# Mutating a helical minibinder against a Streptomyces Zf-HC2 protein

A tryptophan set among the leucines of a helix was the most distinctive residue of the binding site on this target, a Zf-HC2 domain-containing protein from Streptomyces. All structures and binding outcomes described here came from computational prediction, and none was measured.

Target sequence: MEIPMVMPPDEPRPESGAYVLGILEPAETADFESHLVTCWICLEEVHSLGEIKRMLDWLLHRRPDPGGHWP

The starting minibinder, 93 residues long, was the first working design: SKSKRAVRIILLFMKLFVEAQEKVKKSGDEEAEEILESLQERLEKAIDKLKKYASGSEVKEIVEKLEKLFERFMKSKDSSARESIIKFAEEFL

Predicted starting complex, target first:
């Protein structure tokens, strides 16, 4: 019986953060998106970093006075 | 390079965080402050992972300087540390 295929890496690829921040080159983006189809570790990292970025962007672009004209 | 890319990623996340903290602090919005605090630990863990890709003595020195500035900012919310992080990000990027 042959040895099973190598387990996925323990760490996400370094491209995960660059992908989230939108600083990958177009060809790198396409390659990384292909990788995401089969790599749960990278998909999870993209979701985690993406949530952090989206929440920071939300905080940065909030309206400063949510109750400014409230009755 | 991958090493400089890692520094750019770290810097961009640090810049976003310190800018968000300033805006949230000015607003006095307690809910937003709680959200920011919950992000702090997650961001610190993300930075720890990202610095593993920062190899080479020059890049490691840059990362160590950035981590010290960020730690100082996190402990005291020091405006000098915040301004240094933002300027470093603008000049490095």
């Amino acid at each position: 019986m042959e040895i099973p295929m190598v387990m996925p890496p323990d760490e996400p690829r370094p491209e995960s953060g660059a992908y989230v921040l939108g600083i990958l080159e177009p060809a790198e983006t396409a390659d990384f998106e292909s990788h995401l189809v089969t790599c749960w570790i990278c998909l999870e990292e993209v979701h985690s970093l993406g949530e952090i970025k989206r929440m920071l962007d939300w905080l940065l672009h909030r309206r400063p006075d949510p109750g400014g004209h409230w009755p | 390079s991958k090493s400089k890319r890692a520094v750019r990623i770290i810097l961009l996340f640090m810049k976003l965080f310190v800018e968000a903290q300033e805006k949230v602090k000015k607003s006095g919005d307690e809910e937003a402050e709680e959200i920011l605090e919950s992000l702090q630990e997650r961001l610190e863990k993300a930075i720890d992972k990202l610095k593993k890709y920062a190899s080479g003595s020059e890049v490691k020195e840059i990362v160590e300087k950035l981590e010290k500035l960020f730690e100082r900012f996190m402990k005291s919310k020091d405006s000098s540390a915040r301004e240094s992080i933002i300027k470093f990000a603008e000049e490095f990027l």

Each trial mutated the working design and was compared with it. Residues below belong to the binder unless labelled as the target's.

Trial 1. Leu16 to Val, Ala20 to Met and Ala32 to Val together reduced predicted binding sharply. In helix 1, Leu16 had rested on target Leu56, and Ala20 on target Leu59 and Leu60, while Ala32 in helix 2 only grazed the target. The variant could not be placed reliably. Shortening one side chain and enlarging its neighbor may have spoiled the fit against these leucines.

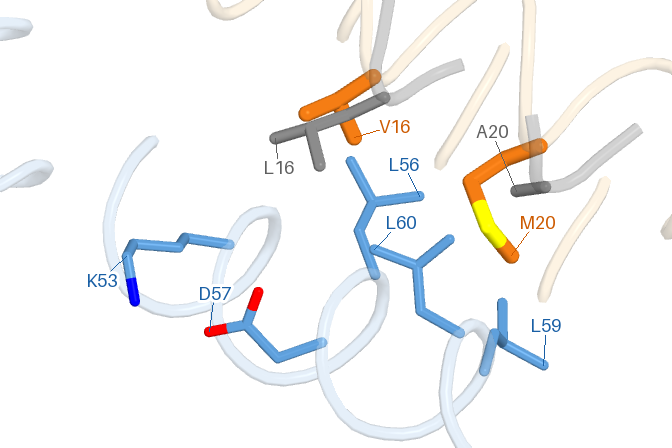
Leu16 to Val and Ala20 to Met near target Leu56, Leu59 and Leu60, with old side chains in gray, new ones in orange and target residues in blue. The close-ups each come from a single predicted structure, whose polar contacts are dashed; the discussion ignores those that don't recur across predictions.

Trial 2. With Phe13 to Lys and Leu36 to His, the design came out far behind in the prediction. Phe13 in helix 1 had lain against target Leu21, Leu49, Ile52 and Lys53, and Leu36 in helix 2 against target Leu59. No dependable binding arrangement emerged, plausibly because charged and polar groups were poor substitutes on such a greasy surface.

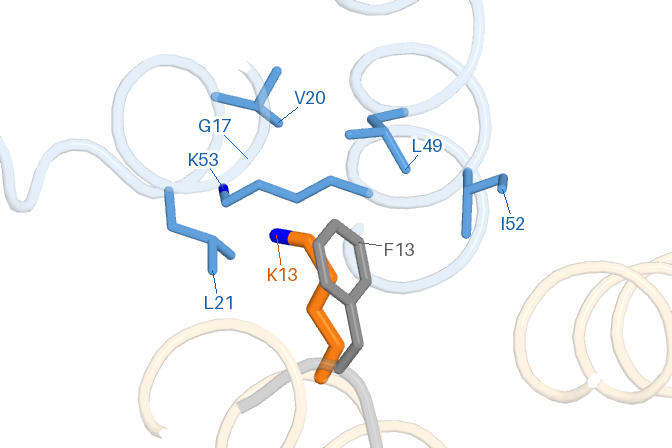
Phe13 to Lys, laid onto the earlier design's pose, among target Leu21, Leu49, Ile52 and Lys53.

Trial 3. Phe17 to Leu, Arg42 to Gln and Ala46 to Gly were computed to be strongly unfavorable as a set. Phe17 had covered target Leu56, Arg42 had formed a salt bridge with target Glu51, and Ala46 had brushed target Leu49. The variant's position on the target was uncertain. Lost packing, lost charge or a glycine loosening helix 2 could each have contributed.

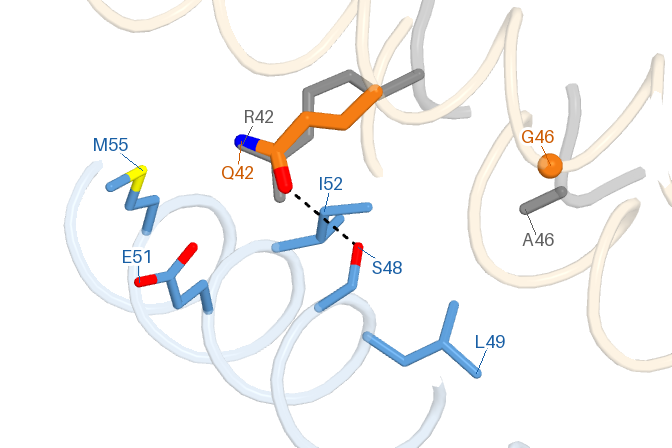
Arg42 to Gln and Ala46 to Gly beside target Leu49, Glu51 and Ile52.

Trial 4. Ala32 to Ile and Arg42 to Lys left predicted binding essentially unchanged. Ile32 reached target Trp58 and Arg62, but Val24 and Leu36 slipped off target Leu59. Lys42 stayed against target Ile52 without bridging to target Glu51, which suggested that the salt bridge was dispensable. The starting design was kept.

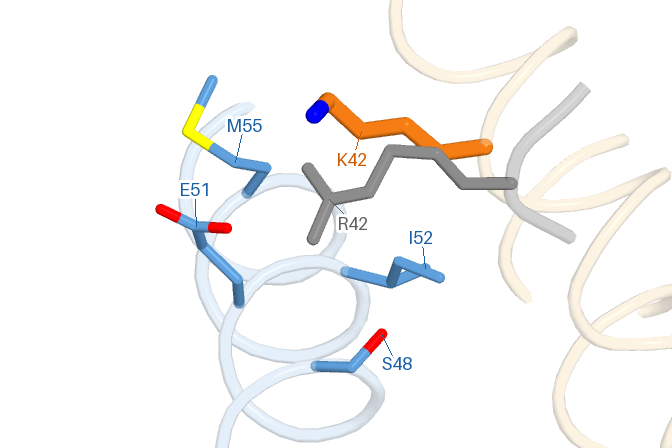
Arg42 to Lys near target Glu51 and Ile52.

Trial 5. Ile35 to Ala, Lys49 to Gln and Tyr53 to Trp, all in helix 2, were predicted to be neutral. Position 35 had little contact to lose. Gln49 exchanged a salt bridge with target Glu45 for packing on target Pro12. Trp53 kept the tyrosine's hydrogen bond to that proline's backbone and its contact with target Pro14, and added target Arg13. This target loop apparently had room for a larger ring, but the mutations were not retained.

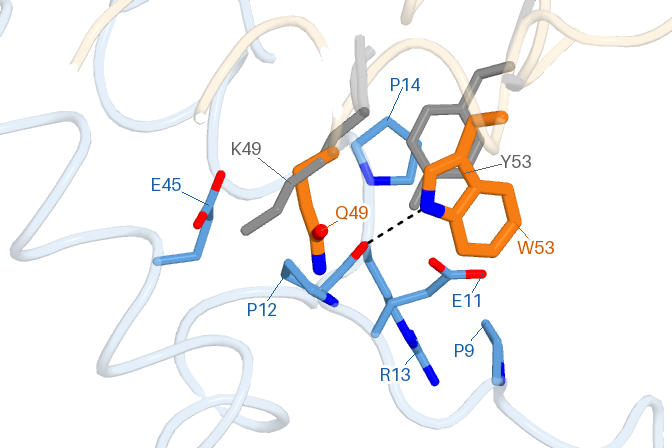
Tyr53 to Trp and Lys49 to Gln with target Pro12, Arg13, Pro14 and Glu45.

Trial 6. Leu43 to Phe, Leu66 to Ala and Asp78 to Ser improved predicted binding. Leu43 in helix 2 had only skimmed target Ile52, whereas the larger Phe43 settled on target Leu56. Leu50 also gained contact with target Leu49, although Phe13 and Arg42 lost target Ile52. Positions 66, in helix 3, and 78, in a loop, made no lasting target contact. Better hydrophobic filling was a plausible explanation, though Phe43 was not tested alone. All three mutations entered the working design.

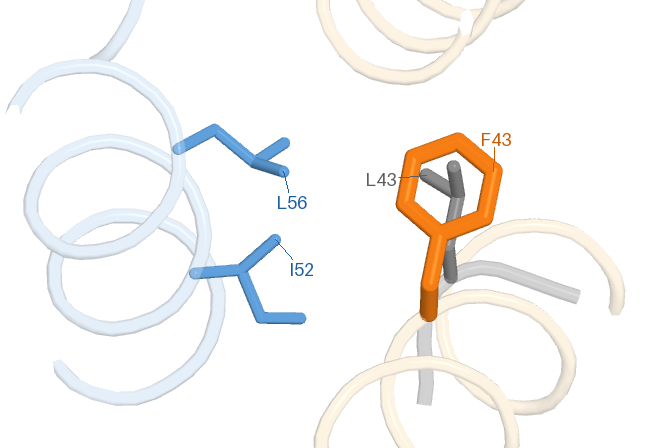
Leu43 to Phe next to target Ile52 and Leu56.

Trial 7. The variant carrying Leu12 to Ile and Ala46 to Phe ranked worse. Ile12 in helix 1 held target Leu21 but lost target Ile23. Phe46 pressed on target Glu45 and Leu49, while Phe43 came away from target Leu56 and Leu50 from target Leu49. The new ring may have gained its contacts at its neighbors' expense.

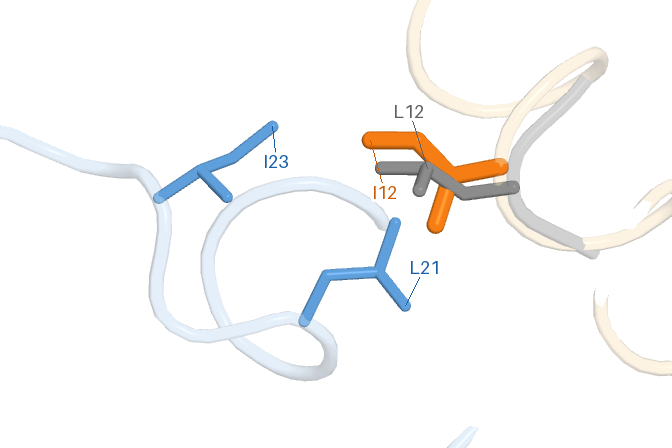
Leu12 to Ile beside target Leu21 and Ile23.

Trial 8. Ala46 to Phe paired with Tyr53 to Phe was predicted to be deleterious. Lacking a hydroxyl, Phe53 lost the hydrogen bond to target Pro12 and packed only on target Pro14. Phe46 met target Leu49, and the Phe43 and Leu50 contacts disappeared again, pointing to crowding around position 46.

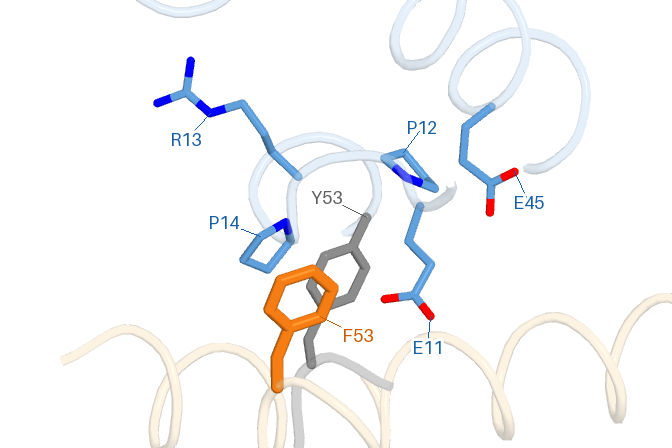
Tyr53 to Phe alongside target Pro12, Arg13 and Pro14.

Trial 9. Arg8 to Glu and Ala46 to Met came out level in the prediction. Position 8 in helix 1 went from no stable contact to a glancing one with target Ile23. Met46 packed on target Leu49 and Ile52, and although Leu50 lost its contact, Phe43 held. A flexible chain seemed easier to accommodate here than a ring. Neither mutation was kept.

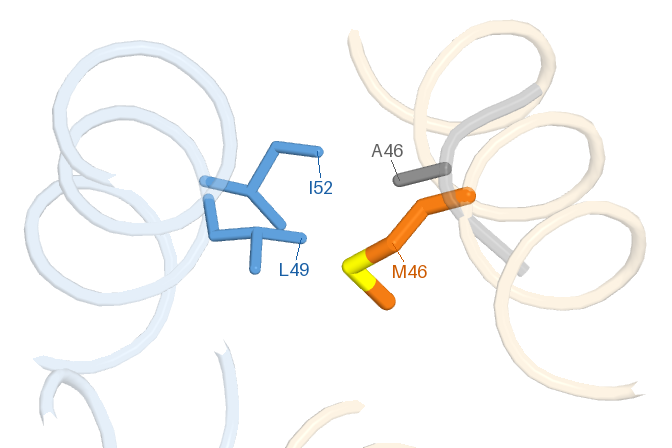
Ala46 to Met with target Leu49 and Ile52.

Trial 10. Ile9 to Val with Tyr53 to Phe came out ahead in the prediction. The smaller Val9 in helix 1 retained the isoleucine's contacts with target Gly17, Ala18 and Leu21. Phe53 lay on target Arg13 and Pro14 without the hydrogen bond, and Glu19 gained contact with target Leu60. These contacts did not clearly explain the gain, but the result suggested that Phe46 had been the liability in trial 8. Both mutations joined the working design.

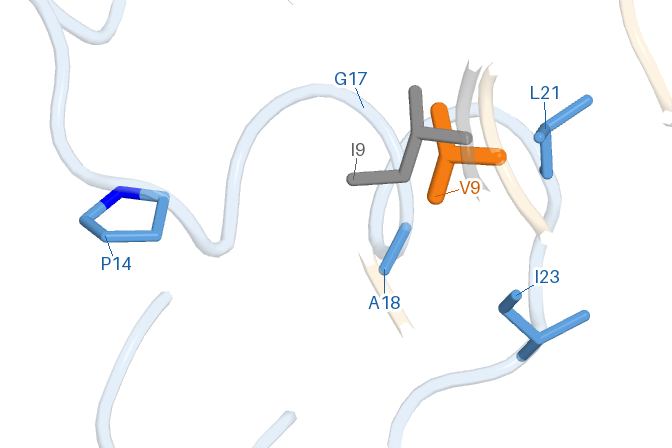
Ile9 to Val facing target Gly17, Ala18 and Leu21.

Trial 11. Val9 to His, Val24 to Met and Ile35 to Arg ranked far worse. Val24 at the far end of helix 1 had touched target Leu59, and Ile35 had by now been packing on target Trp58 and Leu59. The prediction found no trustworthy complex. A polar ring may have been too bulky against target Gly17 and Ala18, or arginine ill suited to the hydrophobic patch.

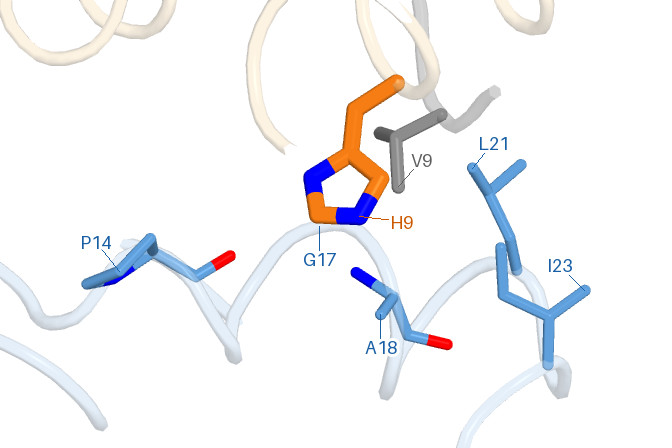
Val9 to His near target Gly17, Ala18 and Leu21.

Trial 12. Predicted binding was about the same after Phe17 to Tyr, Glu19 to Leu and Val24 to Trp. Tyr17 preserved the aromatic contact with target Leu56, while Leu19 largely withdrew from target Leu60. Trp24 added a hydrogen bond to the backbone of target Leu59 and spread onto target Arg62 and Pro64. Bulk evidently fitted at this edge, but with no net predicted gain the working design stood.

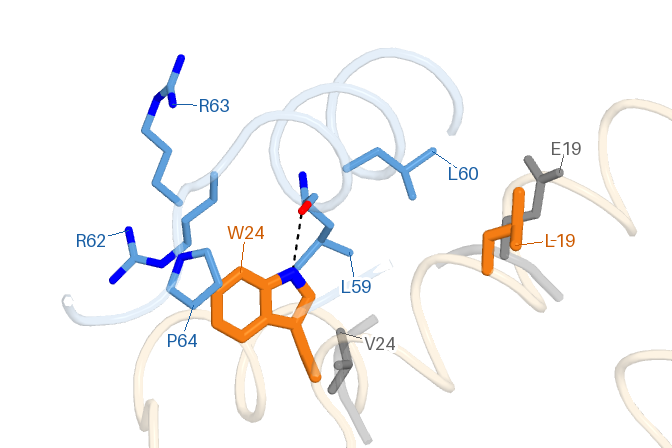
Val24 to Trp and Glu19 to Leu around target Leu59, Leu60, Arg62 and Pro64.

Trial 13. Ala46 to Phe and Ser57 to Pro were computed to be unfavorable. Loop position 57 stayed off the target. Phe46 once more took up target Leu49 while Phe43 and Leu50 lost their partners. The same pattern with three different companion mutations made this ring the likely cause.

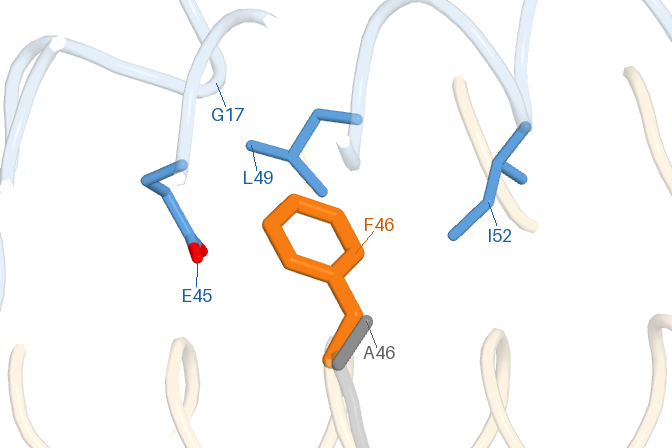
Ala46 to Phe near target Glu45, Leu49 and Ile52.

Trial 14. Leu16 to Arg and Ala20 to Trp were predicted to be severely deleterious. Leu16 had packed on target Lys53 and Leu56, and Ala20 had sat just clear of the target's leucines. No convincing complex was obtained. Arginine brought positive charge near a target lysine, and tryptophan probably lacked room. As in trial 1, the two positions changed together, so their effects could not be separated.

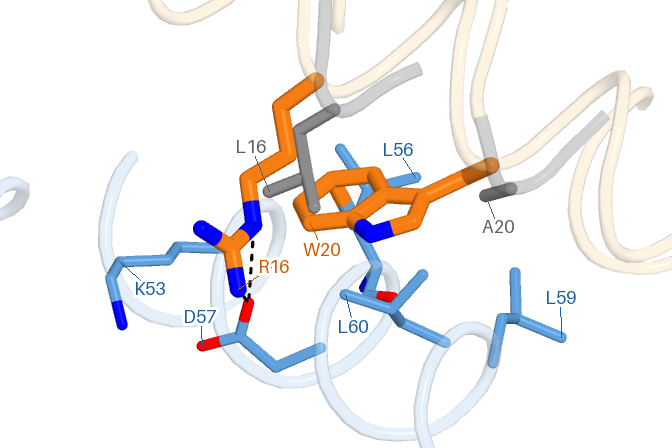
Leu16 to Arg and Ala20 to Trp by target Lys53, Leu56, Leu59 and Leu60.

Trial 15. Ser27 to Gln and Arg42 to Asn ranked on a par with the working design. At the tip of helix 1, Gln27 reached target Arg63 and hydrogen-bonded to its backbone, where serine had made no persistent contact. Asn42 gave up the salt bridge to target Glu51. The two effects may have cancelled, or both may have been minor, and neither mutation was adopted.

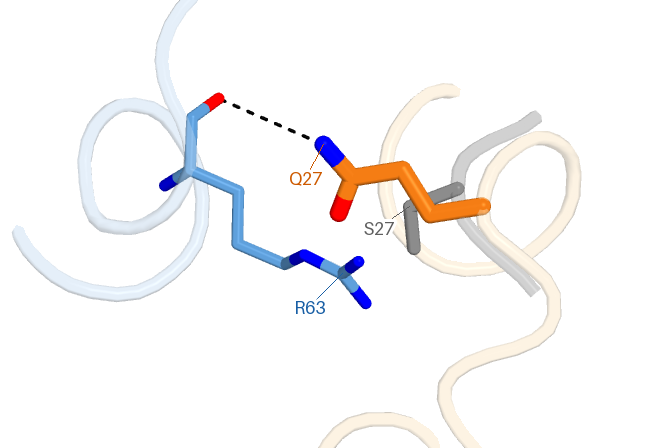
Ser27 to Gln beside target Arg63.

Trial 16. Lys49 to Leu and Leu50 to Pro reduced predicted binding. Leu49 traded the salt bridge with target Glu45 for contact with target Pro12, and Pro50 lost the packing on target Leu49. A similar trade at position 49 had been tolerated in trial 5, so the helix-distorting proline was the likelier cause.

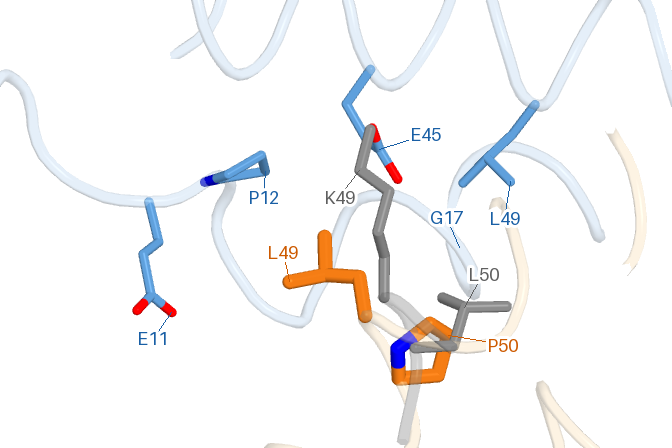
Lys49 to Leu and Leu50 to Pro near target Pro12, Glu45 and Leu49.

Trial 17. Leu12 to Lys, Leu39 to Tyr and Leu50 to Gln were computed to be neutral. Lys12 still lay on target Leu21 and Ile23, presumably through its aliphatic stem. Tyr39 in helix 2 kept target Met55 but exchanged target Ile52 and Leu56 for hydrogen bonds to target Glu51 and Trp70. Gln50 made only light contacts. The new polar interactions perhaps offset the lost packing, and the working design remained in place.

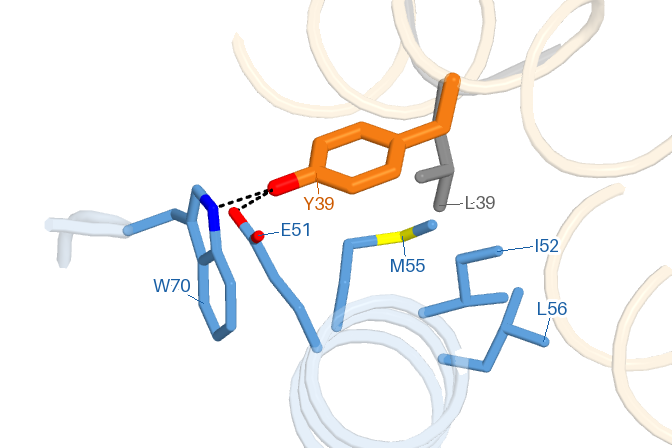
Leu39 to Tyr among target Glu51, Ile52, Met55, Leu56 and Trp70.

The best design was the one from trial 10, carrying Ile9 to Val, Leu43 to Phe, Tyr53 to Phe, Leu66 to Ala and Asp78 to Ser. It ranked far better than the start, and its interface was predicted with confidence.

Final sequence: SKSKRAVRVILLFMKLFVEAQEKVKKSGDEEAEEILESLQERFEKAIDKLKKFASGSEVKEIVEKAEKLFERFMKSKSSSARESIIKFAEEFL

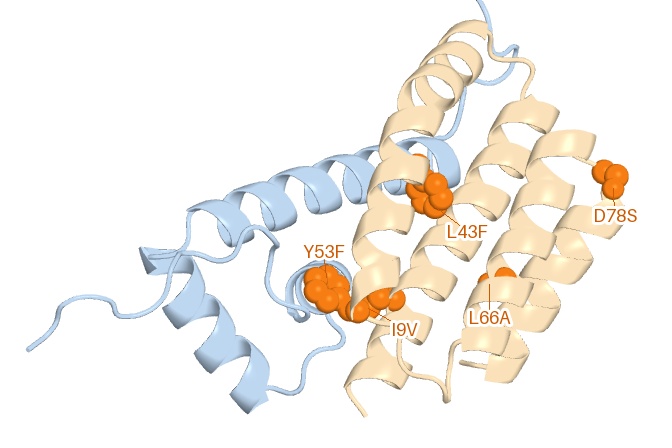
The final complex, with the target in pale blue, the binder in pale orange and side chains that differ from the start as orange spheres.

The predictions favored two helices laying hydrophobic side chains along the target. On helix 1, that meant a compact Val9 against target Gly17 and Ala18, Phe13 between target Leu21 and Leu49, and Leu16 and an aromatic residue at 17 on target Leu56, with a small Ala20 nearby. On helix 2, Ile35 and Leu36 covered target Leu59, Leu39 and Phe43 met target Leu56, and an aromatic ring at 53 lay on target Pro14 without needing a hydrogen bond. Arg5 and Asp29 paired with target Glu28 and Arg62 but were never varied, while the salt bridges from positions 42 and 49 appeared replaceable.

The predictions disfavored phenylalanine at 46, combinations placing charged or polar groups at 9, 13, 16, 35 or 36, bulk at 20, and proline or glycine within helix 2. Because mutations came in groups, these preferences were inferences. Extra contacts at the rim brought no net predicted gain, so the results favored keeping the hydrophobic center closely fitted without crowding it.